The target was a 3'-5' exonuclease domain-containing protein from Pentapetalae.

Target sequence: MLSKYSGRQTVVGLDNEWKPTFSSYTSNKSATLQLCIDNTCLIVQLFYLDEIPQTLKNFLANPNFTFVGVEVGEDILKLKNEYGLVCTSQVDIRDVAKTKWPGRFSRPGLKDLANEICGIYMPKPKHVCQSNWEAQVEYACIDAYASYKIGHKLLIEN

Starting minibinder sequence: MKRIVIPLPKNGNVDEPVEQTIELSEDDELVLIVNFDKKGNISSIELYKYNKKTGRRKLIARREKAASIIDIWLALVKSS

The two are predicted to dock like this:
Amino acid sequence: MLSKYSGRQTVVGLDNEWKPTFSSYTSNKSATLQLCIDNTCLIVQLFYLDEIPQTLKNFLANPNFTFVGVEVGEDILKLKNEYGLVCTSQVDIRDVAKTKWPGRFSRPGLKDLANEICGIYMPKPKHVCQSNWEAQVEYACIDAYASYKIGHKLLIEN
Amino acid sequence: MKRIVIPLPKNGNVDEPVEQTIELSEDDELVLIVNFDKKGNISSIELYKYNKKTGRRKLIARREKAASIIDIWLALVKSS
Repeated sequence: MLSKYSGRQTVVGLDNEWKPTFSSYTSNKSATLQLCIDNTCLIVQLFYLDEIPQTLKNFLANPNFTFVGVEVGEDILKLKNEYGLVCTSQVDIRDVAKTKWPGRFSRPGLKDLANEICGIYMPKPKHVCQSNWEAQVEYACIDAYASYKIGHKLLIEN
Repeated sequence: MKRIVIPLPKNGNVDEPVEQTIELSEDDELVLIVNFDKKGNISSIELYKYNKKTGRRKLIARREKAASIIDIWLALVKSS
């Protein structure tokens, strides 16, 4: 399994969020990228960077890190299209969960997987006011964390 | 959950360092200090452990040129 790579494979929860506005359809560019390992989350304010740090590019492209999330390939495709960022290794944790327990899940979301697999309750975003992107960043760290915990459990612990 | 933000120059002022505090416990915190070059890229990063009871600050790590908050983040992960 991934852990038999002698510390070469590290699971990283990945999520990206964009600034919600009434014109969000025209500004669908990812605004932040959240990366989580264990209980430590790194937040990158992509929209506000003039240049993407080479160290971030190198980190995402490093095959020793496996980026996980629900439909994470769509997030990764947006990062590539919008910022030229390439993730070399990725795993959709919904797909892994459905393979591991056939028939148990229909079309689970992140909240369902976090609760069922890890016993984690994910609160609703503060939600009724989606125009506050700072609150969305705070909730997006929760998403990256949940993705990490699920991915770690599925890929590392069994 | 510890949160680390890759900072931007405050109000576009590249001469002013940006500081972040990360709580570790009731007694200890980490203080991350980031300096910028004239283009607004990170030129150096310093990480201190600060004891809130004694007021003492100990340098844990310093990075220069191509400074990587990613490397600091990964070091914190490995130390926990």

All structures and binding effects here were computed rather than measured, so each should be read as a prediction.

## Step 1: L74S

The binder with L74S was predicted to bind less avidly than the parent sequence, at this point the starting design. In the binder's helix, L74 had rested against target F59 and F65. Serine is too small and polar to cover those rings, which probably explains why the variant could not be placed reliably on the target. Leucine was kept.

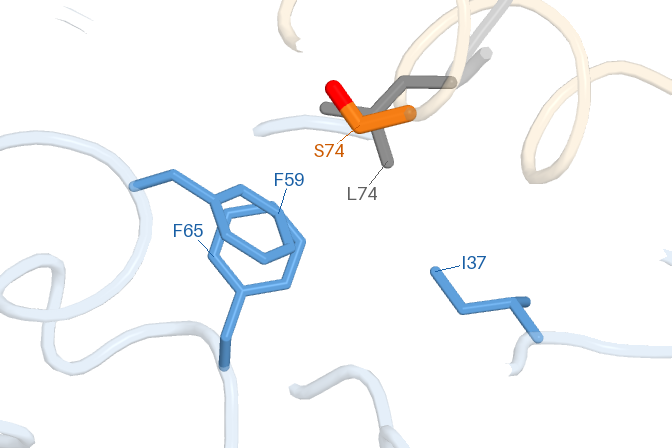
L74S beside target I37, F59 and F65, with the old side chain gray, the new one orange and target residues blue. The close-ups each come from a single predicted structure, whose polar contacts are dashed; the text counts only contacts that most of the models share.

## Step 2: L8Y, L74W

With L8Y and L74W, predicted binding got worse. Binder loop residue L8 had touched target Y48, while L74 lay against target F59 and F65. Both replacements were bulky aromatics that may not have fitted, but the modeled complex was too uncertain to show this or to separate their effects. Neither was retained.

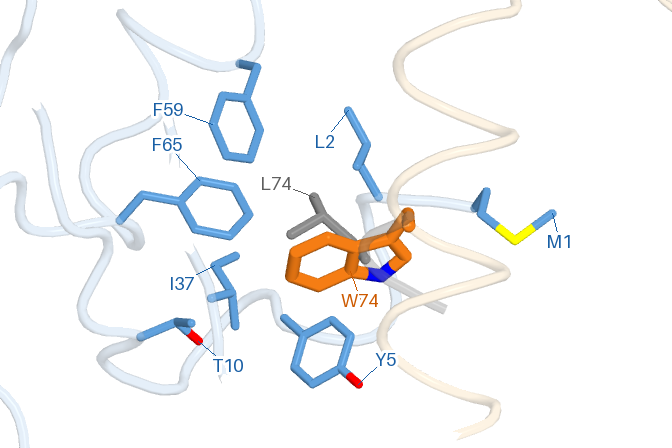
L74W among target residues including I37, F59 and F65.

## Step 3: K2S, L74E, V77I

For K2S, L74E and V77I, the computed verdict was a large loss. In the binder's first strand, K2 had formed backbone hydrogen bonds with target N39 and C41 and leaned on T40. In its helix, L74 had met target F59 and F65, and V77 target I37. No dependable binding mode emerged. A charge beside the phenylalanines was a plausible cost, though not an isolated one, and the set was dropped.

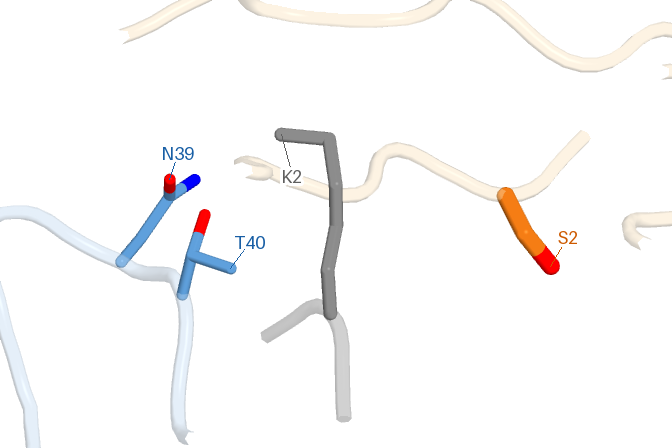
K2S near target N39 and T40, with the variant overlaid on the earlier design's pose.

## Step 4: I6F, W73F, S80N

Together, I6F, W73F and S80N were favorable for predicted binding. Just past the binder's first strand, F6 kept the backbone hydrogen bond to target I43, added one to Q45, and packed against L49 instead of V44. In the helix, F73 stayed against target L35, C36, I37, T40 and L42 and reached C41, giving up F59 and the tryptophan's hydrogen bond to the T40 backbone. Binder S80 had grazed target D38, whereas N80 made no lasting contact.

Binder R3 and V5 also gained target V137 and W133, respectively, and binder P7 replaced L8 against target Y48. The phenylalanines may have fitted these largely nonpolar surfaces better, but no mutation could be credited alone. All three entered the parent sequence.

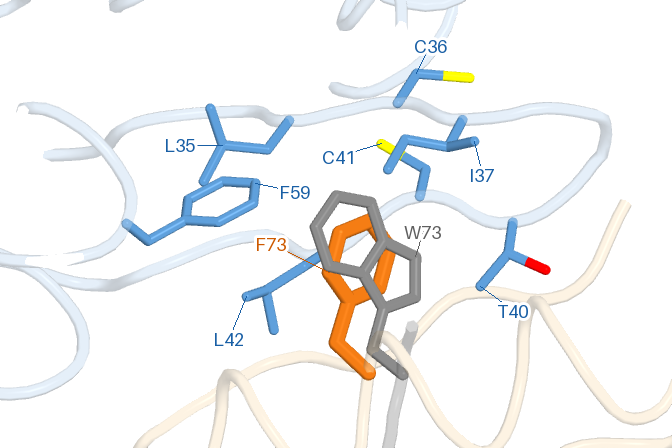
W73F with target L35, C36, I37, T40, C41, L42 and F59.

## Step 5: K2E, I69V

The binder carrying K2E and I69V was expected to bind less avidly than the parent sequence. K2 had paired with the backbone of target N39 and C41, and helix residue I69 had touched target L42. Charge reversal or the shorter helix side chain could have been responsible, but there was no trustworthy complex to judge from. Both were discarded.

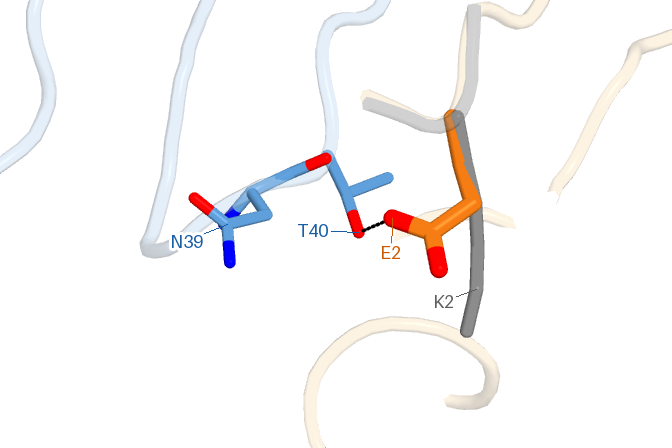
K2E beside target N39 and T40.

## Step 6: E46D

When it came to E46D, predicted binding stayed about where it was. This position in the binder's fourth strand had no persistent target contact with either side chain, so shortening it while keeping the charge presumably mattered little. The parent sequence was unchanged.

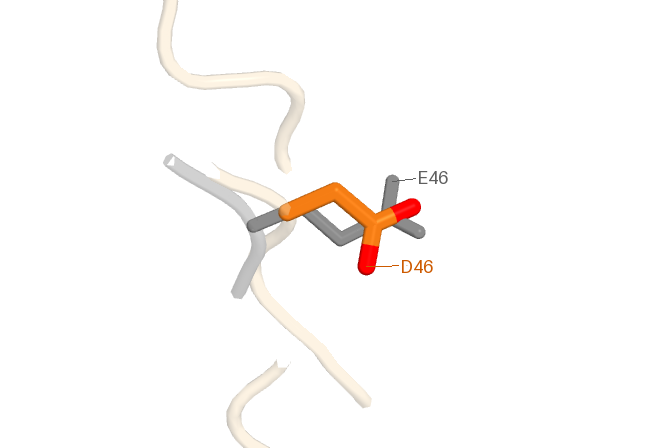
E46D, with the old binder overlaid on the new pose and no target residue near enough to draw.

## Step 7: P7L, I70Y, F73W

The verdict on P7L, I70Y and F73W was a large predicted loss. Binder P7 had sat against target Q45, Y48 and L49, binder I70 against target T55, L56 and F59, and binder F73 in the patch around target I37 and L42. The variant's placement was unresolved. Since tryptophan had been accommodated in the starting design, a loosened loop or crowding at position 70 may have contributed. None was kept.

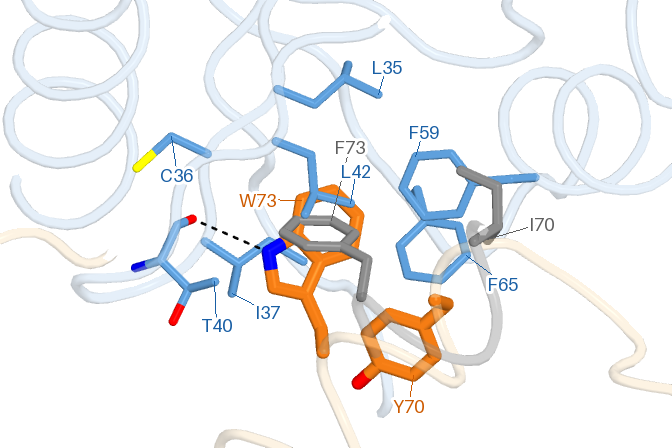
F73W and I70Y with target residues including I37, L42 and F59.

## Step 8: D28N

D28N was about neutral for modeled binding. Neither residue at this position in the binder's third strand engaged the target steadily, which was consistent with the charge being dispensable. Binder M1 picked up target N39, but the mutation was not adopted at this step.

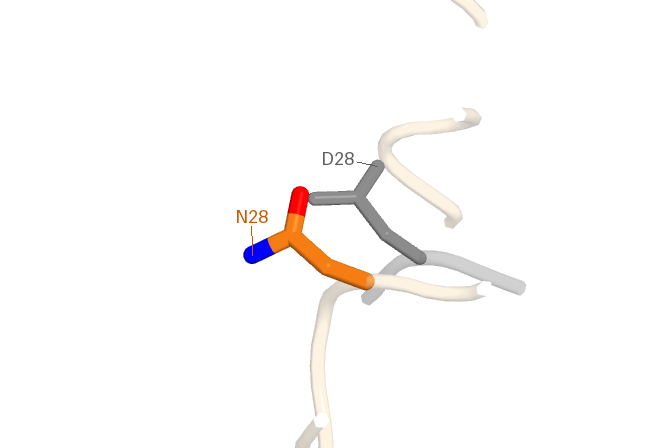
D28N, with no target residue close enough to appear.

## Step 9: I4F, D28N

The binder with I4F and D28N was predicted to bind more avidly than the parent sequence. Like the isoleucine, F4 in the first strand made backbone hydrogen bonds with target C41 and I43 and lay on L42. Binder N28 still had no stable contact. Nearby, binder M1 gained target N39, F6 gained target V44 and L8 gained target Q45, while F6 lost its hydrogen bond to Q45 and P7 left target Y48 and L49.

Because D28N alone had been neutral, I4F was the likely cause, perhaps because its ring covered target L42 more fully. Both mutations were carried forward.

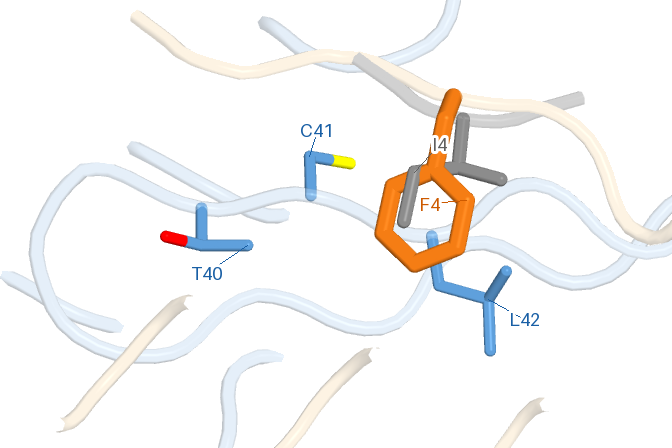
I4F against target T40, C41 and L42.

## Step 10: M1S, K2H, F73Q

With M1S, K2H and F73Q, computed binding got much worse. Binder M1 had touched target N39 and Y145, K2 had begun the strand pairing, and F73 had nestled among target residues including L35, I37, L42 and F59. No convincing complex was obtained. Trading nonpolar side chains for polar ones at positions 1 and 73 probably removed useful packing, and the set was rejected.

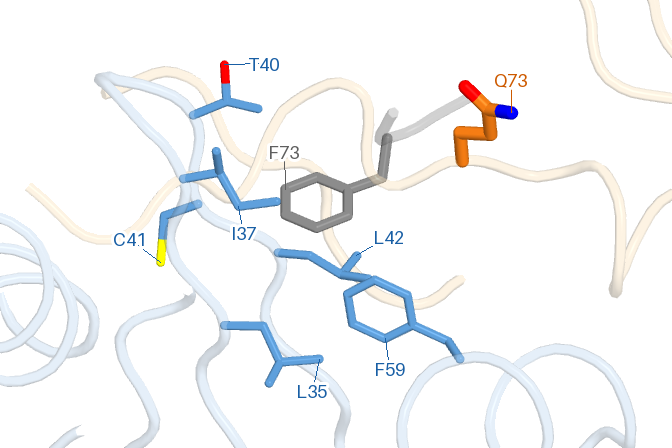
F73Q near target L35, I37, L42 and F59, with the variant overlaid on the earlier design's pose.

## Step 11: R3Y, V5F, F73I

R3Y, V5F and F73I came out as a large predicted loss. On the binder's first strand, Y3 kept target C141 but exchanged V137 and E138 for C41 and I43. Binder F5 kept target I43 and Q45 and exchanged W133 for V137. In the helix, I73 held target I37 and L42 but no longer reached L35, T40, C41 or F59. This suggested that isoleucine underfilled the site, although removing the positive charge near target E138 could also have hurt. The parent sequence stood.

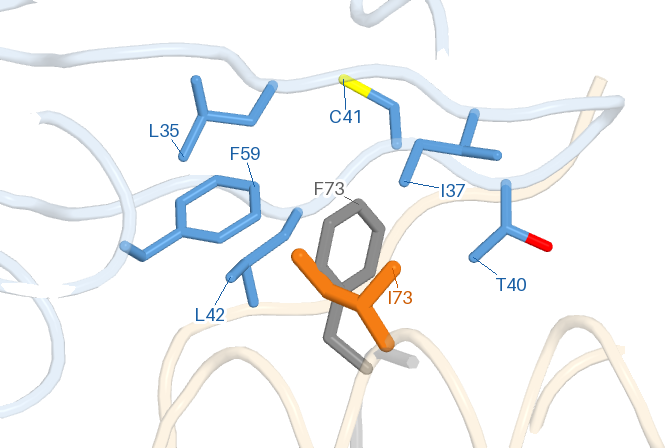
F73I with target L35, I37, T40, C41, L42 and F59.

## Step 12: F4R, V5M, N80T

The combination of F4R, V5M and N80T was strongly unfavorable for predicted binding. The binder shifted: M5 took over F4's backbone bonds to target C41 and I43 and its place on L42, while R4 turned to target V137 and formed a salt bridge with E138. Binder K2 lost its backbone bond to target C41, and T80 only brushed target D38. The strand appeared to have slipped by one residue, possibly because arginine suited the nonpolar site poorly. None was adopted.

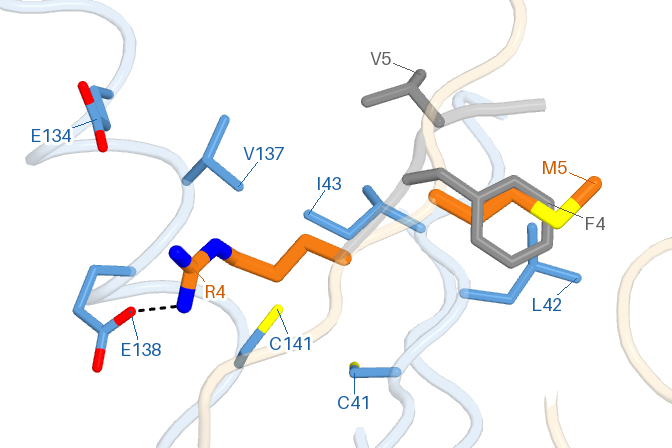
F4R and V5M with target residues including C41, L42, I43 and E138.

## Step 13: L76I

The L76I binder was expected to bind more avidly than the parent sequence. Helix residue L76 had only skimmed target T40, whereas I76 packed against it, perhaps because isoleucine branches closer to the backbone. Binder K2 also gained a hydrogen bond to target T40, R3 a salt bridge with target E138, and I69 a contact with target T55. Binder M1, R3 and V5 lost target N39, V137 and Q45, respectively. L76I joined the parent sequence.

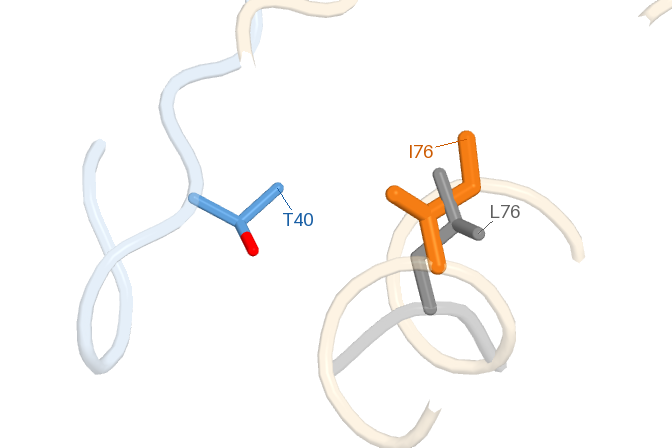
L76I beside target T40.

## Step 14: F4Y, L8K, I70L

After F4Y, L8K and I70L, modeled binding became far worse. Binder F4 had lain on target L42, L8 on target Q45, and I70 on target F59. The new contacts could not be read with confidence. A hydroxyl on nonpolar surface, a charge in the loop and altered branching in the helix were all possible costs. All three were dropped.

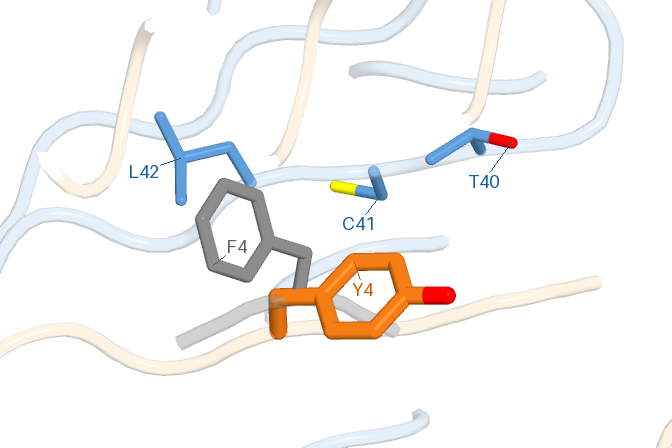
F4Y beside target T40, C41 and L42.

## Step 15: N13D, L24R

For N13D and L24R, the predicted verdict was a loss. Neither binder loop position had held a steady target contact. D13 still had none, while R24 formed a salt bridge with target E134. Elsewhere, binder K2 lost its hydrogen bond to target T40 and F6 left target V44, but V5 regained target Q45 and W133. These mixed changes did not clearly explain the result, and the pair was set aside.

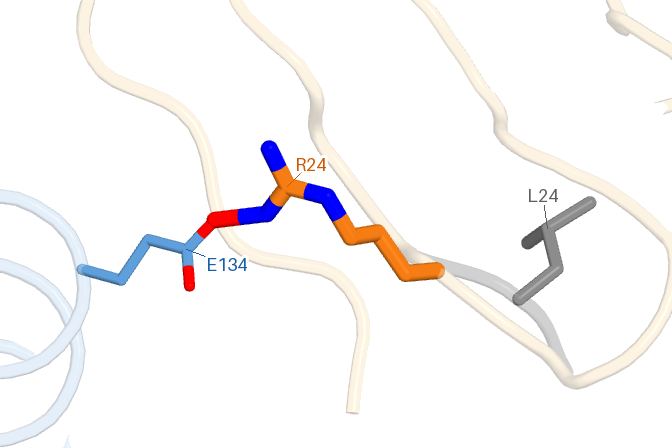
L24R and target E134, with the old binder overlaid on the new pose.

## Step 16: K2V, I70F, F73L

K2V, I70F and F73L were jointly very unfavorable for computed binding. Binder K2 had hydrogen-bonded to target T40, I70 had touched target F59, and F73 had spanned target I37, T40, L42 and F59. The variant found no well-defined position. Moving the ring from position 73 to 70 may have spoiled the helix's fit, and valine lacked lysine's polar reach. The parent sequence was retained.

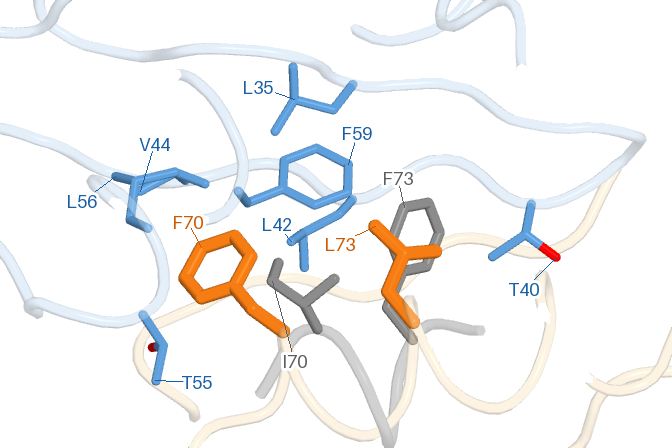
F73L and I70F with target residues including L42, T55, L56 and F59.

## Step 17: R3I, F4A, I70L

The binder with R3I, F4A and I70L was predicted to bind far less avidly than the parent sequence. The mutations removed the charge that had paired with target E138, deleted the ring over target L42, and reshaped the side chain at target F59. Any of these could have mattered, and the modeled arrangement was too doubtful to tell. None was carried forward.

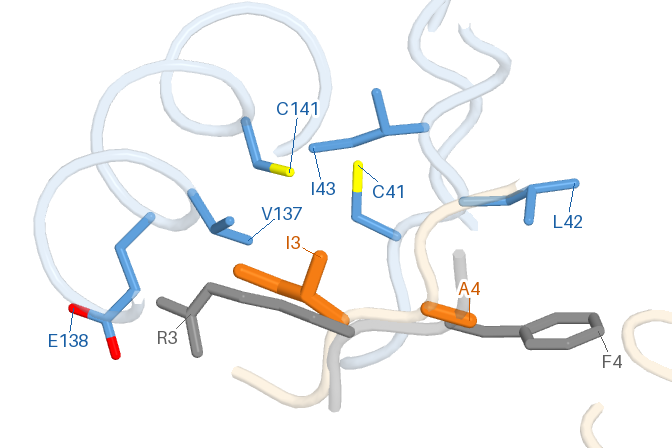
R3I and F4A with target residues including L42, E138 and C141.

## The final design

The best design came from step 13. It carried I4F, I6F, D28N, W73F, L76I and S80N, and its predicted binding was far better than the start's, with a confidently modeled interface.

Final sequence: MKRFVFPLPKNGNVDEPVEQTIELSEDNELVLIVNFDKKGNISSIELYKYNKKTGRRKLIARREKAASIIDIFLAIVKSN

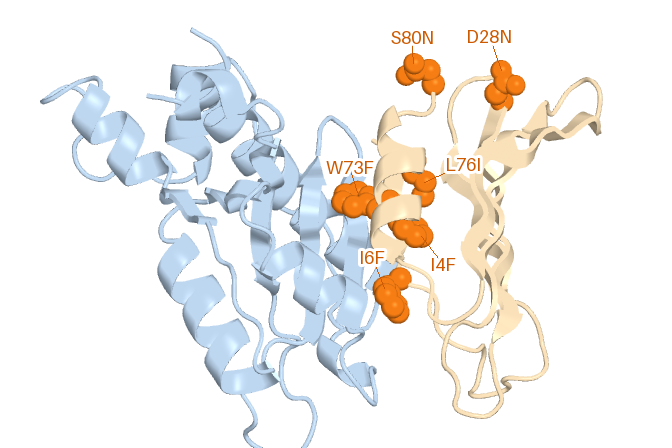
The final complex, with the target pale blue, the binder pale orange and side chains that differ from the start as orange spheres.

## What the predictions favored

The predictions favored a binder strand paired through the backbone of positions 2, 4 and 6 with target N39, C41 and I43. Phenylalanine was preferred at position 4, over target L42. The best design also placed K2 by target T40, R3 by target E138, and F6 against target V44, L49 and P53, although none of those three was varied alone.

The binder's helix supplied a nonpolar face, with F73 among target I37, T40, L42 and F59, I69 at target T55, I70 at target F59, and V77 at target I37. Single mutations supported isoleucine over leucine at position 76, against target T40, and leucine over serine at 74.

The predictions argued against polar or oversized residues at binder position 74, nonaromatic residues at 73, replacements for K2 or I70, and arginine, tyrosine or alanine at 4. Most of these warnings came from combined mutations, so they remained tentative for any one position. Conservative changes away from the interface did little, and a new salt bridge was not enough to ensure better predicted binding.